Side-chain swaps in a minibinder for a plant BTB protein

A phenylalanine near the end of the target chain meets both helices of an 84-residue minibinder. It sits in a largely helical site that mixes nonpolar and charged side chains, on a BTB domain-containing protein from flowering plants (Mesangiospermae).

The target sequence, possibly one domain of the protein: VYLGEQYVNSSTLSDVTFLVEGKRFYAHRIALLASSDAFRAMFDGGYREKDARDIEIPNIRWDVFELMMRFIYTGSVEVTNELAQDLLRAADQYLLEGLKRLCEYTIAQDVNLDNVSDMYDLSEAFHAMSLRHTCVLFILEQFDKICTRPGWVS

The starting binder: NEVSNLPQLPSKDAIRVLKRLLRRAKRARKEFKRLAKAAEASSEPDAAEKKRYYERIARLLKKWIKILEHLIEAYKEKKRREEQ

Nothing here is measured in the lab: all structures, contacts and binding effects are computational predictions.

At the start, the binder's first helix lies against target Phe143 and Ile146. Its second helix sets Trp64 among target Leu113, Ile139, Phe143 and their neighbours, while its opening loop reaches target His133 and Leu140. Each candidate makes one swap in the parent sequence, the best design so far. Swaps are always in the binder, and residues numbered above 100 belong to the target.

Candidate 1. Problem: Is the binder improved by Lys63Arg? Solution: It appears not; predicted binding is about the same, so the parent stays. On the second helix, arginine keeps lysine's contact with target Ser117 and adds salt bridges to Asp118 and Asp121. Such pairs may barely repay the cost of drawing charges away from water.

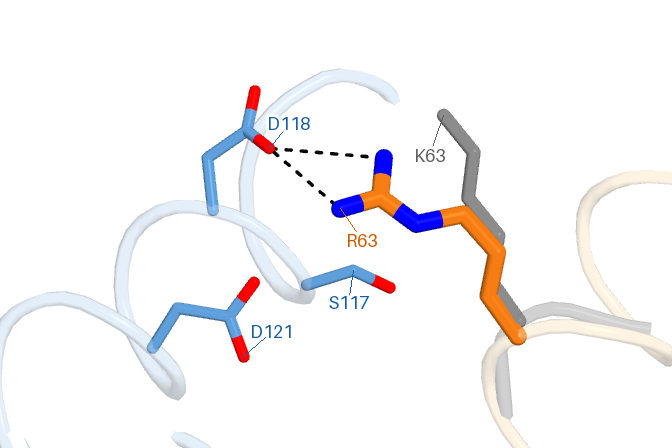
Lys63Arg with target Ser117, Asp118 and Asp121, showing the old side chain in gray, the new in orange and target residues in blue. Here and below, any dashes link polar atoms that lie close in one sampled model; the description keeps to bonds found in a majority of the models.

Candidate 2. Problem: If you try Leu21Val, what do you anticipate? Solution: Essentially no predicted change, and the swap is set aside. Leucine, on the first helix, only grazes target Leu140, whereas valine rests against Phe143. Binder Arg24 also gains Phe143, while Trp64 loses target Val116, perhaps an even trade.

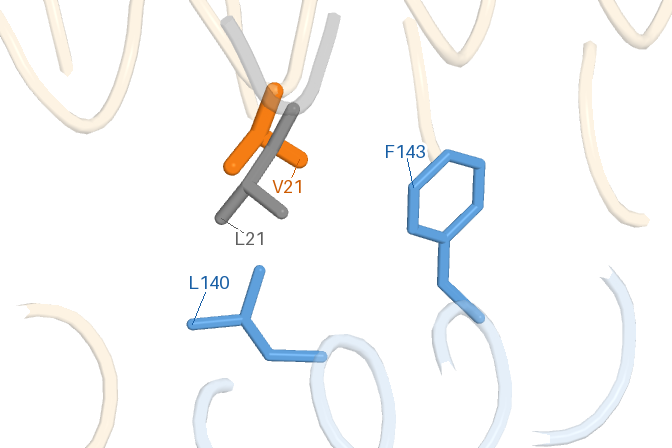
Leu21Val beside target Leu140 and Phe143.

Candidate 3. Problem: Would skipping Leu21Tyr mean missing a better binder? Solution: Yes; predicted binding is far better, and this becomes the parent sequence. Where leucine hardly reaches target Leu140, tyrosine lies against Leu140, Phe143 and Asp144 and hydrogen-bonds to Asp144. Binder Arg24 and Trp64 change contacts just as they do with valine, so the gain probably comes from tyrosine itself, whose ring and hydroxyl suit a greasy patch with an acidic edge.

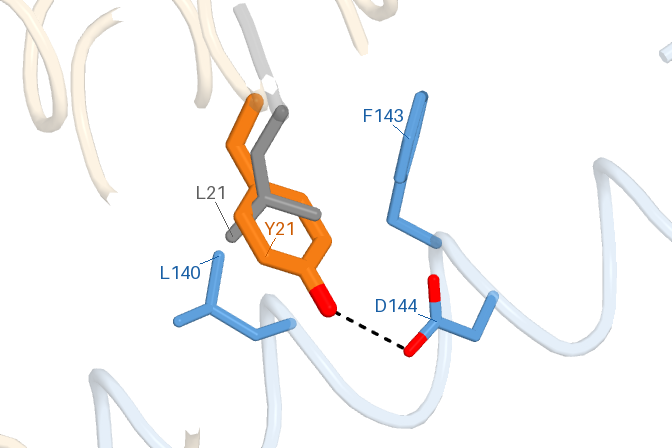
Leu21Tyr beside target Leu140, Phe143 and Asp144.

Candidate 4. Problem: Does Tyr21Arg damage binding? Solution: It does; predicted binding suffers badly, and tyrosine stays. No reliable bound arrangement emerges, so there are no new contacts to interpret. Arginine could in principle pair with target Asp144, but may be a poor substitute for a ring against Leu140 and Phe143.

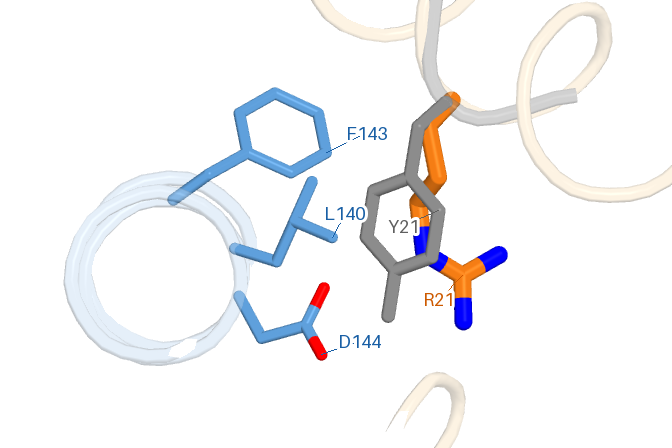
Tyr21Arg with target Leu140, Phe143 and Asp144.

Candidate 5. Problem: Which binds more strongly, Val3Phe or the parent sequence? Solution: The parent is predicted to be stronger and is retained. Both side chains at this loop position touch target Leu137 and Leu140, and binder Leu71 even gains target Arg132. The contacts don't explain the decline, though the ring may be awkward to accommodate.

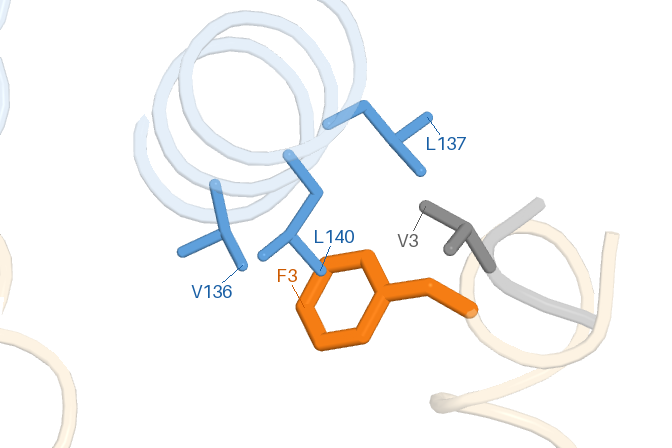
Val3Phe with target Val136, Leu137 and Leu140.

Candidate 6. Problem: Does Ala74Asp improve the binder? Solution: It appears so; predicted binding improves, and the swap joins the parent sequence. Alanine, on the second helix, has no lasting contact with the target. Aspartate forms a salt bridge with target Arg132, an attraction that seems to outweigh the like charge of nearby Glu124.

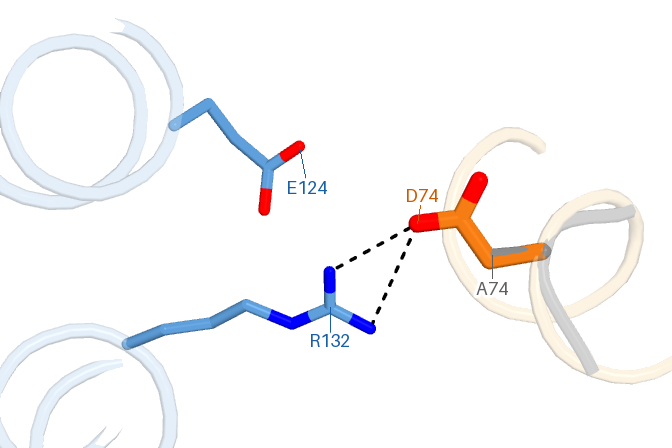
Ala74Asp with target Glu124 and Arg132.

Candidate 7. Problem: What would you expect from Ile57Pro? Solution: Essentially no change in computed binding, so isoleucine stays. Isoleucine sits against target Ile146, while proline only brushes Ile146 and Arg149. Binder Val3 also loses target Leu137, and binder Glu31 loses Trp152. Proline usually disrupts helices, and the contacts don't explain why the second helix tolerates it here.

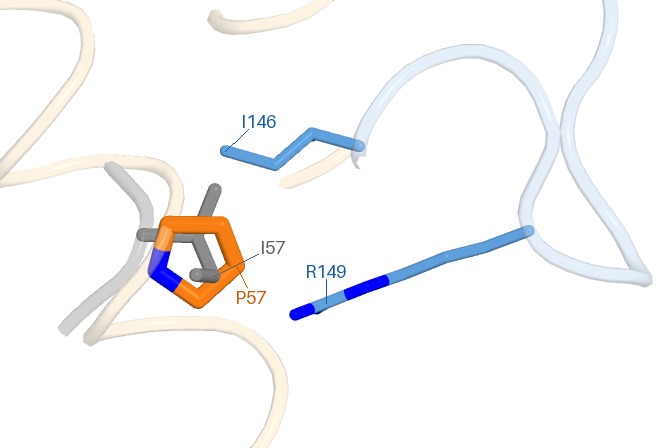
Ile57Pro with target Ile146 and Arg149.

Candidate 8. Problem: Would skipping Tyr21Asn mean missing a better binder? Solution: No, drop it; predicted binding falls steeply. Asparagine still touches target Leu140 but gives up Phe143 and the hydrogen bond to Asp144. Among other shifts, binder Leu71 loses target Tyr120. A short polar group apparently cannot span the patch that tyrosine covers.

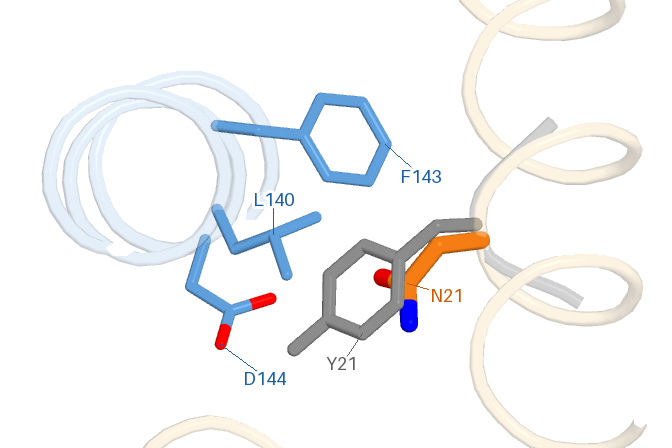
Tyr21Asn with target Leu140, Phe143 and Asp144.

Candidate 9. Problem: Does His70Asn harm binding? Solution: It does; modelled binding weakens, and histidine stays. From the second helix, histidine hydrogen-bonds to target Tyr120 and leans on Glu124. Asparagine scarcely meets Tyr120, and binder Leu71 and Glu31 lose target Tyr120 and Trp152, respectively. Asparagine can form hydrogen bonds too, but probably lacks the reach here.

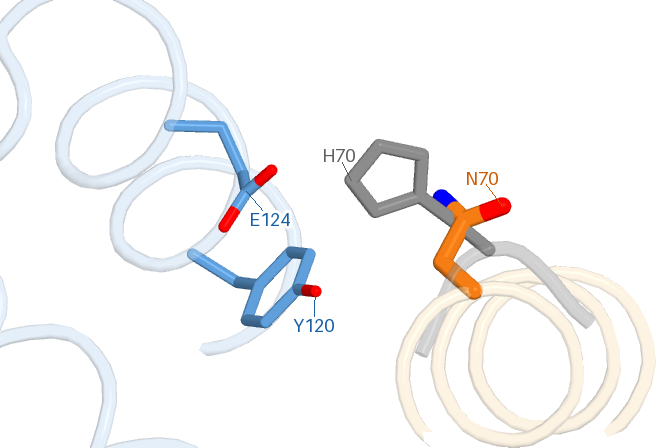
His70Asn with target Tyr120 and Glu124.

Candidate 10. Problem: How does Arg24Tyr rank against the parent sequence? Solution: The parent is predicted to bind far more strongly and stays. Arginine, on the first helix, lies along target Phe143 and forms a salt bridge with Asp144. Tyrosine loses the bridge and only skims Phe143, while binder Val3, Phe32 and Leu71 also shed contacts. This spot seems to suit a long, flexible chain with a positive tip.

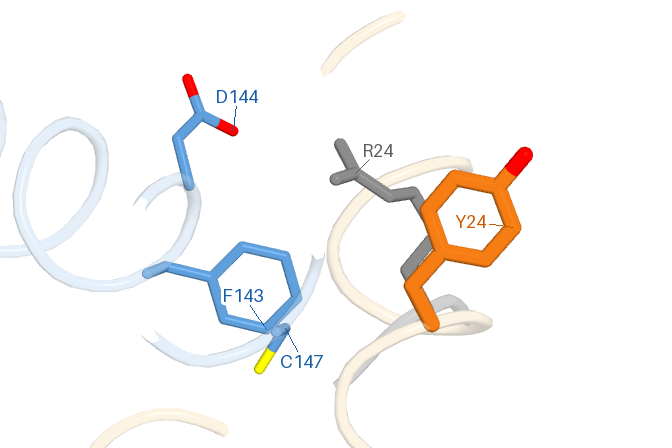
Arg24Tyr with target Phe143, Asp144 and Cys147.

Candidate 11. Problem: Is the binder improved by Phe32Val? Solution: It appears not; predicted binding worsens, and the parent stands. Phenylalanine stretches from the first helix to both target Ile146 and Trp152, whereas valine reaches only Trp152. Binder Leu71 also loses target Tyr120. The smaller side chain likely covers this nonpolar surface less well.

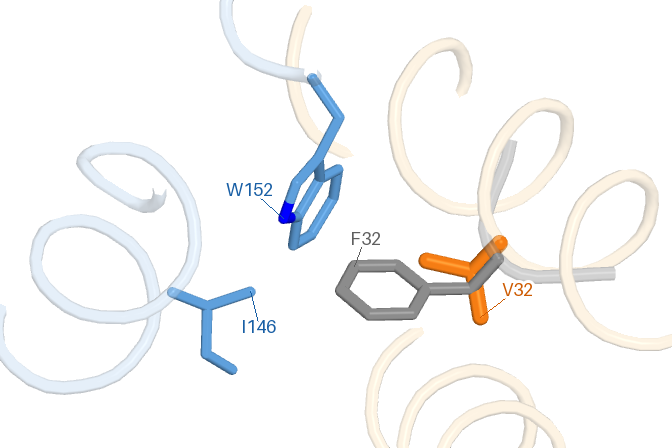
Phe32Val with target Ile146 and Trp152.

Candidate 12. Problem: If you try Arg56Tyr, what happens to binding? Solution: It is predicted to improve, and the swap is carried forward. On the second helix, a salt bridge to target Asp114 becomes a hydrogen bond. Binder Ala28 and Leu61 gain target Cys147, while binder Phe32 and Trp64 lose Ile146. The benefit may lie in this repacking, though the contacts don't settle it.

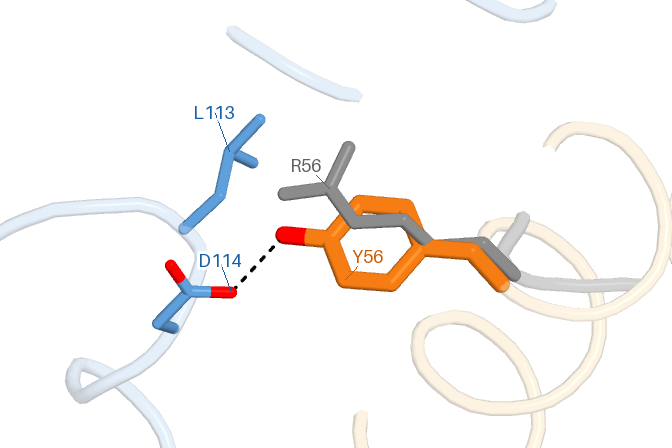
Arg56Tyr with target Leu113 and Asp114.

Candidate 13. Problem: Would leaving out Val3Leu cost us a better binder? Solution: No; it is predicted to bind about the same, so valine stays. Leucine keeps target Leu140 but loses Leu137, and binder Ala28 picks up target Trp152. The loop seems able to absorb a modest increase in size.

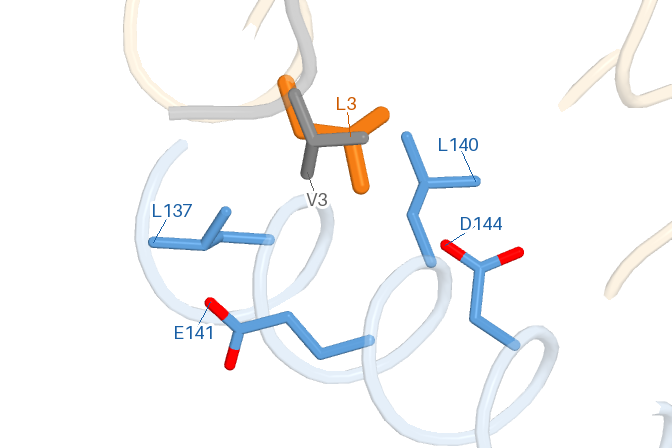
Val3Leu with target Leu137, Leu140, Glu141 and Asp144.

Candidate 14. Problem: Does Lys63Thr damage binding? Solution: It doesn't; computed binding holds steady, and the parent is unchanged. Lysine rests on target Ser117, which the shorter threonine hardly reaches. Together with the arginine result, this suggests that neither length nor charge matters much here.

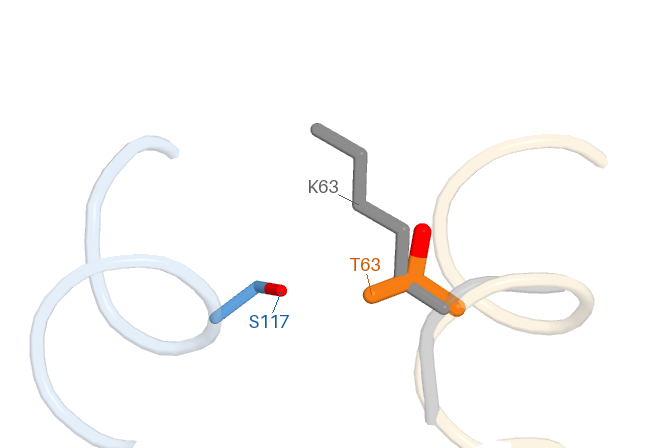
Lys63Thr with target Ser117.

Candidate 15. Problem: Which is stronger, Val3Glu or the parent sequence? Solution: Neither; they look equivalent in the predictions, and valine remains. Glutamate gives up target Leu137 and Leu140 and brings its negative charge near Asp144. Both changes sound costly, so the loop may adjust easily, or valine's packing may contribute little.

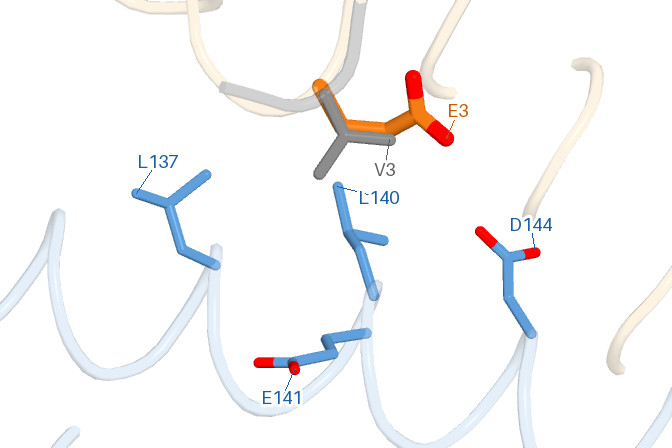
Val3Glu with target Leu137, Leu140, Glu141 and Asp144.

Candidate 16. Problem: Does Leu71Lys improve the binder? Solution: It appears not; predicted binding is far worse, and leucine stays. Leucine, on the second helix, nestles against target Tyr120 and Val136, while lysine keeps only Val136. Contacts shift elsewhere too: binder His70 gains a hydrogen bond to target Glu124, for example, but binder Ala28 and Leu61 lose Cys147. Placing a charge against a nonpolar surface is the likely cost.

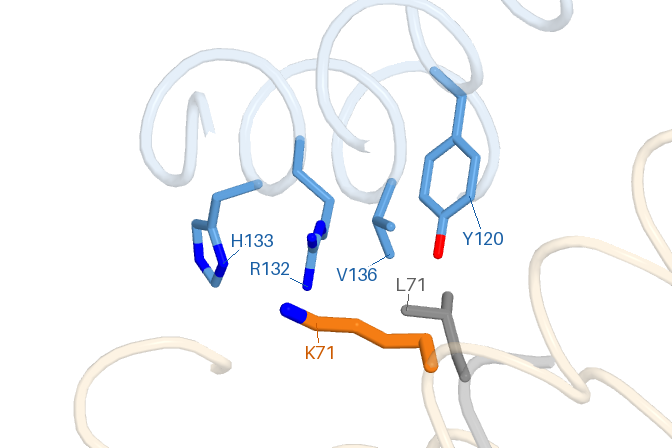
Leu71Lys with target Tyr120, Arg132, His133 and Val136.

The best design overall is Leu21Tyr+Arg56Tyr+Ala74Asp. It is predicted to bind far better than the start, with a confidently modelled interface.

Its sequence: NEVSNLPQLPSKDAIRVLKRYLRRAKRARKEFKRLAKAAEASSEPDAAEKKRYYEYIARLLKKWIKILEHLIEDYKEKKRREEQ

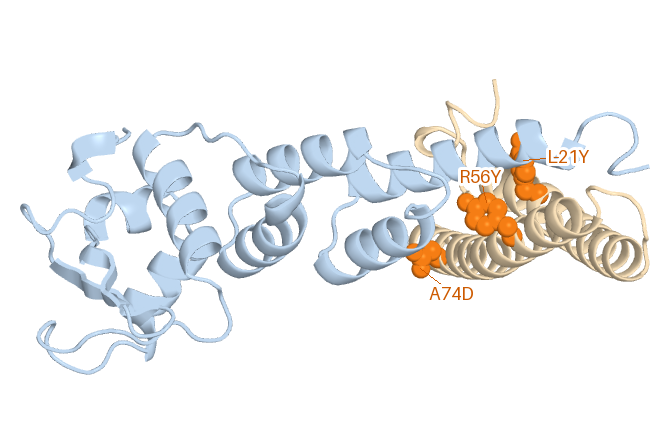
The whole final complex, with the target in pale blue, the binder in pale orange and the side chains of Leu21Tyr+Arg56Tyr+Ala74Asp as orange spheres.

What does this target want from a binder? Above all, the predictions favor covering target Leu140, Phe143 and Asp144 with side chains that combine packing and a polar tip: tyrosine at binder position 21 and arginine at 24. They also favor a large nonpolar residue at 32, facing target Trp152.

Along the second helix, they favor tyrosine at 56 beside target Asp114, histidine at 70 for its hydrogen bond to Tyr120, leucine at 71 against Tyr120 and Val136, and aspartate at 74 opposite Arg132. Binder Trp64 sits at the heart of the modelled interface, although no swap tests it.

Binder positions 57 and 63 tolerate the swaps tried, as does position 3 apart from phenylalanine. The predictions argue against shorter side chains at 32 and 70, and most strongly against arginine or asparagine at 21, tyrosine at 24 and lysine at 71.